Designing a minibinder for a bacterial mannosyltransferase

Our target is GDP-mannose-dependent alpha-(1-6)-phosphatidylinositol monomannoside mannosyltransferase, a bacterial enzyme, and the chain shown may be just one domain of it. The site combines beta strands bordered by greasy side chains with a helical surface of mixed charged and nonpolar character. Every structure and binding effect here is inferred by computation; none has been observed.

Here is the target: MNFEIKGLDFIINALGKLKSRKYSFRLLVAGKGNTSKYTRLAQQTGVAENIIFTGKLDKRNLIRHYLASDIYIMLSAFDTFGMVVLEAMAAGLPVIISSNVGAKDLVRENENGFVIADTSNTEIVADKIERLLDKNTHWRMSRAASATASQNTWDHVVEKYVQIYREVLQNKQKN

And here is our starting binder, 64 residues long: MTLQEEIHEVAEEIADEYDGEDRERFRAVLEAIRAGRLSMGELVQVGREISGREGELQIRVAPR

Predicted complex (target, then binder):
């Protein structure tokens, strides 16, 4: 796994700002990979004690972690439509994702999550996480995320793409 | 099995790990969600209260 593609450095830097603002948090990083670079970065930013690397999780253990979490964050530089974003939303998590993630189409700004266009802007990332510290905001957005996931199951998403593809083929016959 | 059904099964396993009033609270919210009266947002909130983590944000980064 390459944590640089997932934007972990941007997340750690943003958490450093949240800690300087006196907020309490824990970051749970799922997946396997070389963590030494990010452990050093976390030490430099003062958040090493706030980060837990879980290693690779199977789907059921991942769901357990979602149900123990408050926010899902993914600041990937490139990604296809991500099933994991839909899974996190189904577990009631508001999401913070980069604009380069295919699942951004599920996100309605300030309703069920946030889309970050410039993930290197540490202040913007920290501000969006901070918005979700408000209990009423979090509760409202958690409900909206769950509702979005109920309307957009993976089978429904696939079915929509198959239907669109059929319509394109029918229109090509008229060229 | 649907994603929603799988989440509910895992939530039931979590409920079994609680005792007494905490278990009763967690299951009551889960039953209300199954009946369409509440959302997963309420389950997330109850879990925070039971675990005593109100005021500490648990942030999840992309899994494998």
């Amino acid at each position: 796994m390459n944590f640089e593609i997932k934007g972990l450095d941007f997340i750690i830097n943003a958490l450093g700002k949240l800690k300087s603002r006196k907020y309490s948090f824990r970051l749970l990083v799922a997946g396997k990979g070389n963590t030494s670079k990010y452990t050093r970065l976390a030490q430099q930013t003062g958040v090493a004690e706030n980060i837990i690397f879980t290693g690779k999780l199977d789907k059921r253990n991942l769901i357990r972690h979602y149900l123990a979490s408050d926010i899902y964050i993914m600041l990937s530089a490139f990604d296809t439509f991500g099933m994991v974003v839909l899974e996190a939303m189904a577990a009631g998590l508001p999401v913070i994702i980069s604009s380069n993630v295919g699942a951004k189409d599920l996100v309605r700004e300030n309703e069920n999550g946030f889309v970050i266009a410039d993930t290197s802007n540490t202040e913007i990332v920290a501000d969006k996480i901070e918005r979700l510290l408000d209990k009423n905001t979090h509760w409202r957005m958690s409900r909206a995320a769950s509702a979005t996931a109920s309307q957009n199951t993976w089978d429904h998403v696939v079915e929509k793409y198959v239907q669109i593809y059929r319509e394109v083929l029918q229109n090509k016959q008229k060229n | 099995m649907t994603l929603q059904e799988e989440i509910h099964e895992v939530a039931e396993e979590i409920a079994d790990e609680y005792d007494g009033e905490d278990r009763e609270r967690f299951r009551a919210v889960l039953e209300a969600i199954r009946a369409g009266r509440l959302s997963m947002g309420e389950l997330v909130q109850v879990g925070r209260e039971i675990s005593g983590r109100e005021g500490e944000l648990q942030i999840r980064v992309a899994p494998r």

The binder's first helix lies along the target's K59 to L67 and reaches E87, A90 and A91. Its third helix meets the target's A91, W139 and D70. A loop then leads into a strand that pairs with target backbone on both sides, at R26 and L28 and at D70 to I73. Mutations always refer to the binder, and each candidate is built on and compared with the current lead, initially this starting design.

1. We begin with E9R and A62R. E9, in the first helix, forms a salt bridge with the target's R60, while A62, in the strand, rests against the target's Y72. The pair comes out behind in the prediction. The binder's R62 touches the target's Y72 and V84, but its R9 finds no steady partner, and its R60 loses a hydrogen bond to the backbone of target H65. Facing arginine with arginine is a plausible cost, though we cannot separate the mutations.

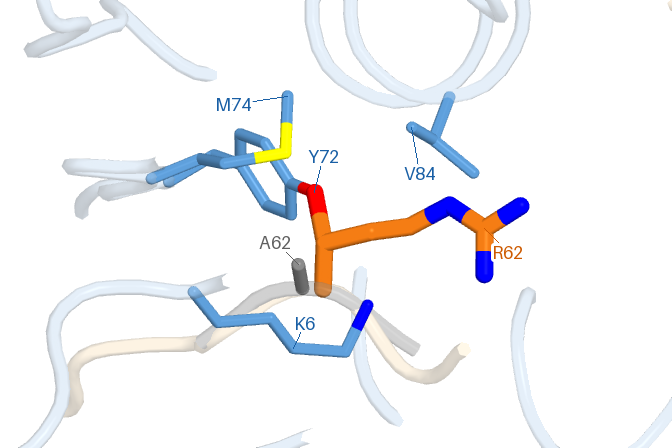
A62R is shown with target K6, Y72, M74 and V84; in close-ups the old side chain is gray, the new one orange and the target's residues blue. Here and below, any dashes link polar atoms that lie close in one sampled model; some don't hold up in repeat predictions, and the text doesn't count them.

2. Next is L3R, at the start of the first helix, where leucine lies against the target's E87 and A90. The predicted effect is strongly negative. The model cannot place this binder with confidence, so we have no new contacts to interpret. A long, charged side chain may be a poor substitute for leucine here, even with a glutamate nearby.

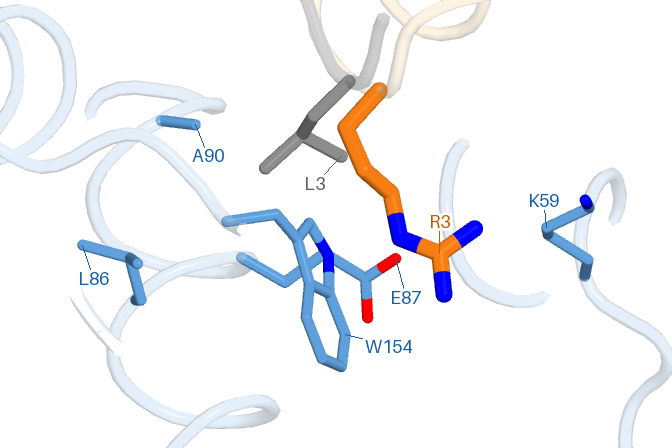
L3R with target K59, L86, E87, A90 and W154.

3. Now we take I59L, midway along the strand. The isoleucine contacts target L27 and I73, and its backbone pairs with R26 and L28. The prediction is essentially unchanged. Leucine preserves the pairing and touches the target's L15, I73 and I129, suggesting that this greasy space accepts either shape. The lead retains isoleucine.

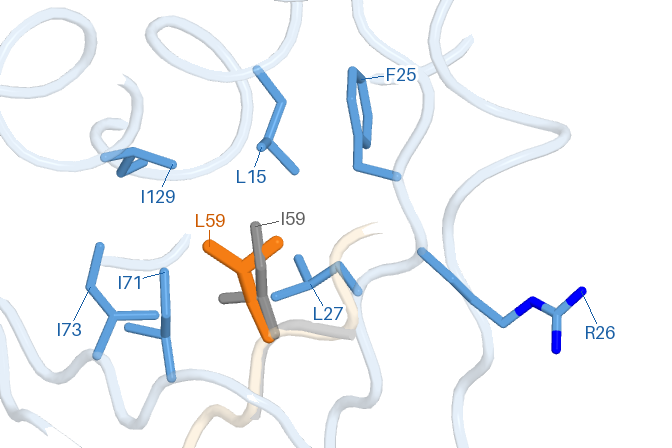
I59L among target L15, F25, R26, L27, I71, I73 and I129.

4. R53K takes us to the loop before the strand, where arginine hydrogen-bonds to the backbone of target A68. The modelled interface deteriorates. Lysine makes no lasting contact, and the binder's E56 slips away from target S24. Positive charge alone seems insufficient; arginine's reach and broad hydrogen-bonding tip probably matter.

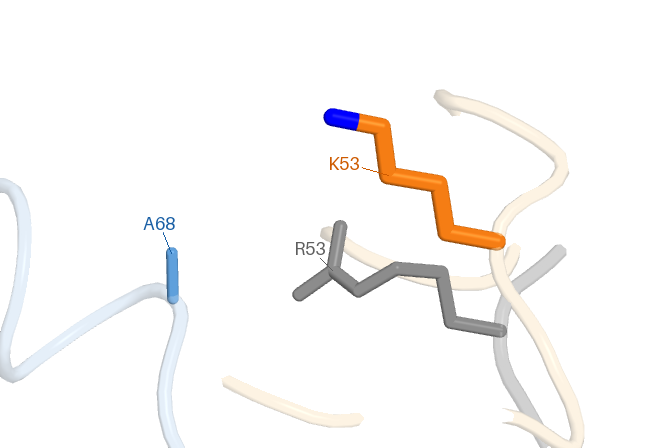
R53K beside target A68.

5. In the third helix we try E42Y. The glutamate both leans on the target's W139 and hydrogen-bonds to it. This candidate comes out behind in the prediction. Tyrosine still touches the tryptophan, but the hydrogen bond is gone, and an aromatic ring apparently does not make up for it.

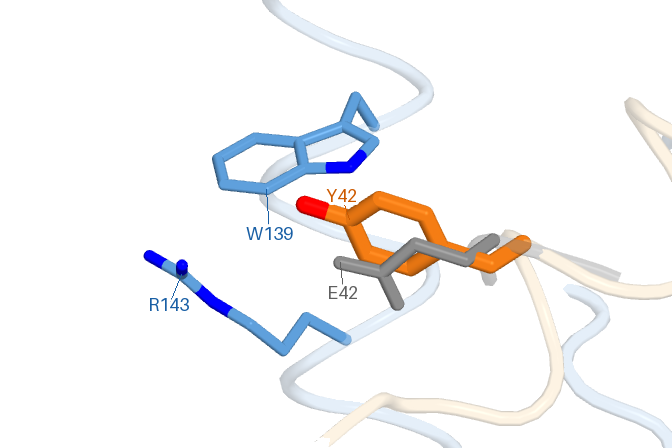
E42Y with target W139 and R143.

6. Here we combine M40L and Q58K. M40, in the third helix, touches target A91; Q58 lies against target S69 while its backbone pairs with D70 and I71. The predicted effect is negative. Both new residues preserve those contacts, and the lysine also reaches target L28. Elsewhere, binder V10 loses target L67, and binder R60 loses its hydrogen bond to target H65. These losses may contribute, but we cannot assign them to either mutation.

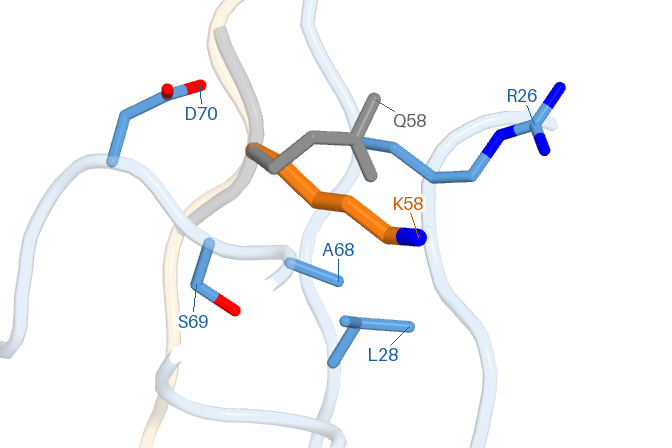
Q58K with target R26, L28, A68, S69 and D70.

7. Back in the loop, we make E54D and E56V. E54 only grazes the target's K135, whereas E56 contacts S24 and F25 and forms a salt bridge with R26. In the prediction, the candidate draws level. Aspartate has no steady partner, and valine keeps S24 and F25 without the bridge. Binder Q58 also loses target S69, and binder R60 its bond to H65. The contacts do not explain why these losses cost so little. Neither mutation is kept.

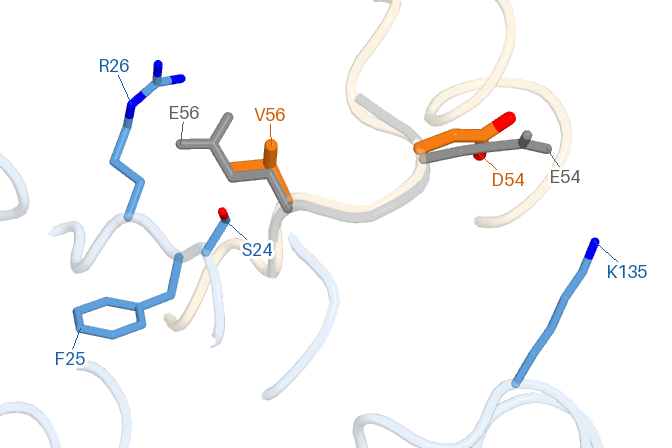
E56V and E54D with target S24, F25, R26 and K135.

8. E42Q returns to the glutamate that touches and hydrogen-bonds to target W139, replacing it with its neutral amide. The modelled interface deteriorates. Glutamine stays against the ring but, like tyrosine, lacks the hydrogen bond; the bond from binder R60 to target H65 also disappears. Together, the two substitutions suggest that a charged carboxylate is the preferred acceptor for the tryptophan's NH.

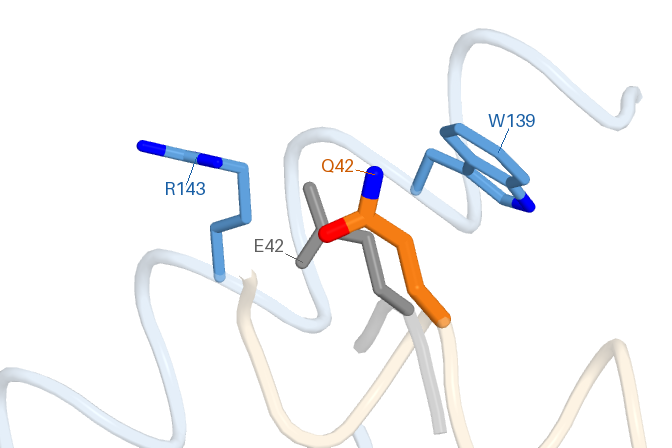
E42Q with target W139 and R143.

9. E13D shortens a first-helix acid that forms a salt bridge with the target's R60. The predicted effect is neutral. Aspartate maintains the bridge, so charge seems to matter more than length here. The binder's own R60 loses its contacts with target L28 and H65 at no evident cost. We stay with glutamate.

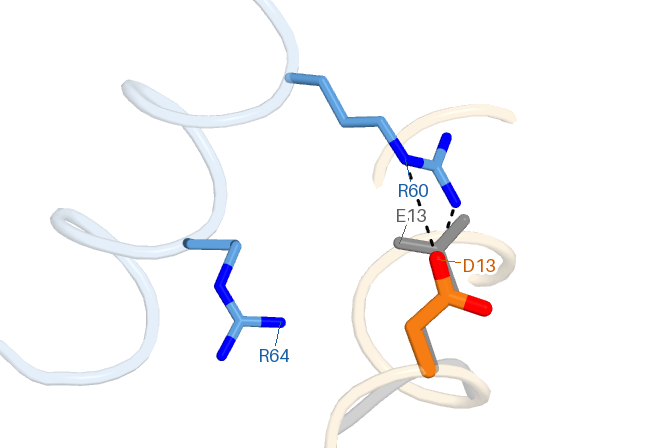
E13D with target R60 and R64.

10. With R53D, we reverse the charge of the loop arginine that bonds to the backbone of target A68. It comes out behind in the prediction. Aspartate has no stable contact and cannot donate a hydrogen bond to a carbonyl. Binder V44 gains target L67, while binder V10 loses it and E56 loses target S24. As with lysine, the likely cost is an unanchored loop.

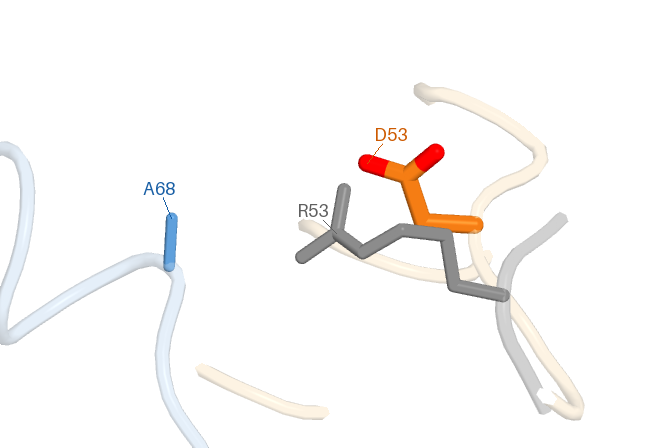
R53D beside target A68.

11. Now consider L3I with R60V. L3 sits against target E87 and A90. The binder's R60, in the strand, touches target L28, H65, Y66 and Y72 and hydrogen-bonds to the H65 backbone. The modelled interface improves, and both mutations enter the current lead. Isoleucine keeps leucine's partners. Valine gives up the H65 bond but nestles against Y66, S69 and Y72, still pairing with the I71 and I73 backbone. Binder Q58 gains target L28 and a bond to A68, and binder I59 gains I71, although E56 loses S24. Valine's preference for strands may help, but neither mutation can claim the gain alone.

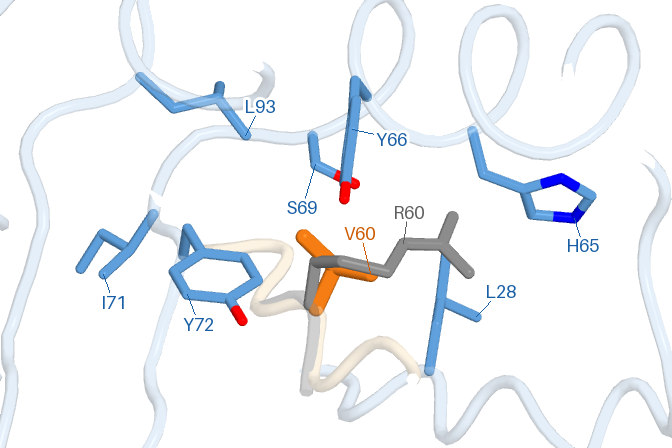
R60V with target L28, H65, Y66, S69, I71, Y72 and L93.

12. This candidate joins M40L to Q58E. In the current lead, M40 touches target A91 and S146, while Q58 touches L28 and S69 and bonds to the A68 backbone. The predicted effect is negative. Leucine loses S146, and glutamate trades L28 and A68 for a salt bridge with target R26. Binder R53 ends up near that same positive R26 and loses a salt bridge with target D70. New contacts from binder V44 to target L67 and binder R48 to target A68 evidently do not compensate. Both candidates containing M40L also alter position 58, so its own effect remains unknown.

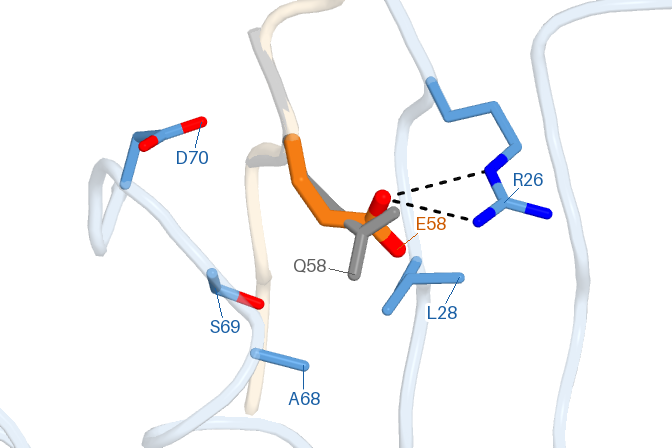
Q58E with target R26, L28, A68, S69 and D70.

13. At the end of the strand we make P63D, replacing a proline that rests on target A30. The candidate comes out ahead in the prediction and becomes the current lead. Aspartate touches target M1 and K6, forms a salt bridge with K6, and pairs its backbone with A30. Proline has no backbone NH to donate, so the gain plausibly reflects longer strand pairing as well as matched charges. The binder's R64 also settles against target K59 and L62, and E56 regains S24, while Q58 loses L28 and A68.

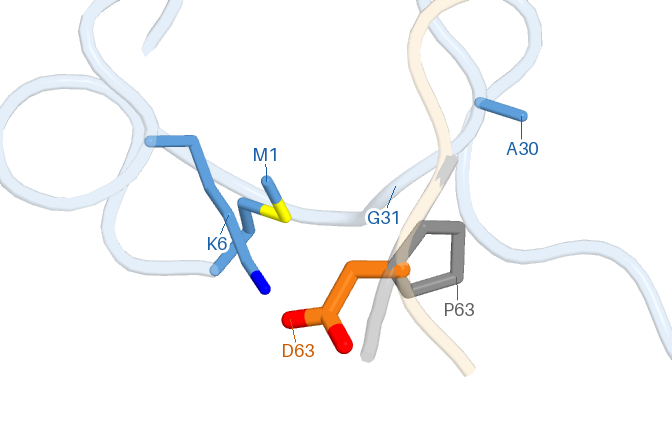
P63D with target M1, K6, A30 and G31.

14. G41V adds a side chain in the third helix, where glycine only brushes the target's W139, S142 and R143. The prediction hardly moves. Valine contacts W139 and S142, binder V44 reaches target L67, and Q58 bonds to target S69. However, the binder's M40, R48 and E56 lose packing against target S146, D70 and S24, respectively. The gains and losses may simply cancel, and glycine stays.

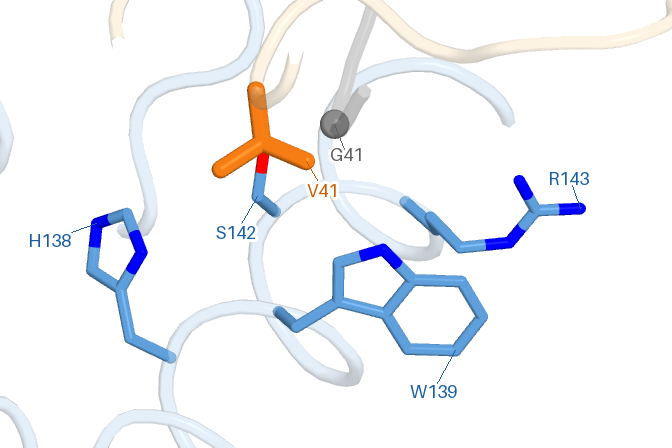
G41V with target H138, W139, S142 and R143.

15. Further along that helix, V44L lengthens a side chain that touches target G92. The modelled interface improves, and we carry the mutation forward. Leucine keeps G92 and also reaches target L67. It probably fills nonpolar space that valine spans only in some candidates, and leucine generally suits a helix better too.

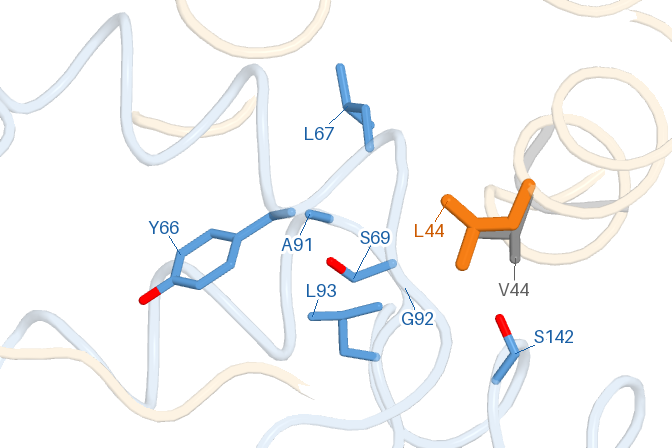
V44L with target Y66, L67, S69, A91, G92, L93 and S142.

16. We pair I3H with R53W. I3 contacts target E87 and A90, while R53 lies against target A68 and bonds to its backbone. This candidate comes out far behind in the prediction. Histidine touches target K59, I63 and E87 and bonds to the E87 backbone, but loses A90. Tryptophan leaves A68 for target R26. Binder E6 gains target I63, yet I7 and V10 both lose L67, and binder R64 loses K59. The first helix appears to shift as the loop loses its anchor, and either mutation could be costly.

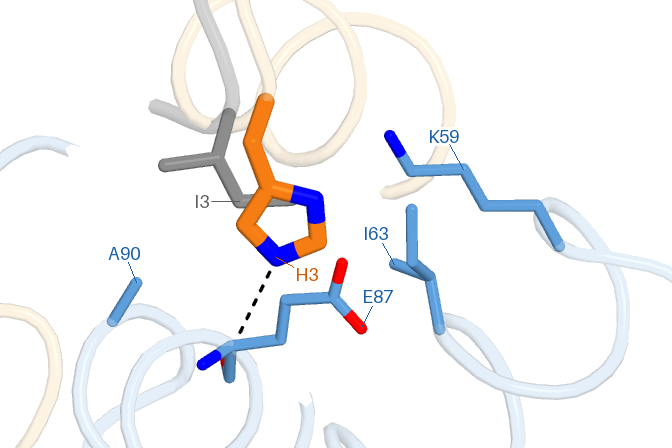
I3H with target K59, I63, E87 and A90.

The best design overall is therefore candidate 15, carrying L3I, V44L, R60V and P63D. It comes out far ahead of the start in the prediction, with a confidently modelled interface.

Its sequence is: MTIQEEIHEVAEEIADEYDGEDRERFRAVLEAIRAGRLSMGELLQVGREISGREGELQIVVADR

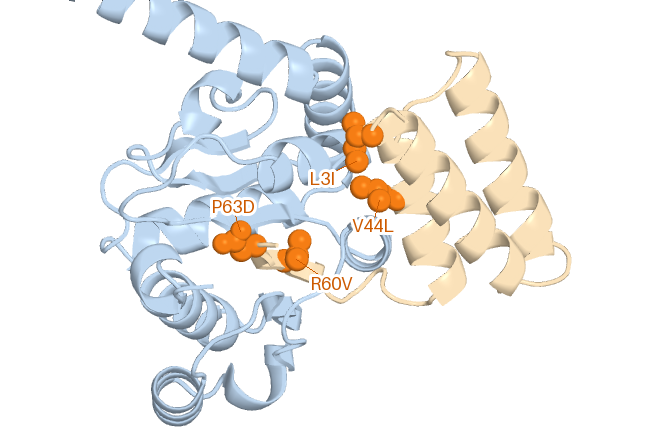
The whole final complex, with the target pale blue, the binder pale orange and the side chains that differ from the start as orange spheres.

So what does this target want? The predictions favor a binder strand paired on both sides, with nonpolar side chains from positions 57 to 61 facing the target's greasy surfaces. Isoleucine or leucine serves at 59, and valine fits at 60, though it was tested only alongside L3I. At 63, they favor aspartate over proline, pairing with target A30 and meeting the charge of K6.

On the helices, they favor leucine or isoleucine at binder position 3, and leucine at 44, joining I7, V10 and I14 around target L67. The binder's acids at 6, 9, 13 and 17 complement target K59, R60 and R64, although only 13 was varied alone. Glutamate is preferred at binder position 42 for target W139, and arginine at 53 for the A68 backbone.

They argue against arginine at position 3, and against even conservative swaps at 42 and 53 that sacrifice those hydrogen bonds. More tentatively, since the evidence comes from paired mutations, they discourage histidine at 3, arginine at 9 and a charged side chain at 58.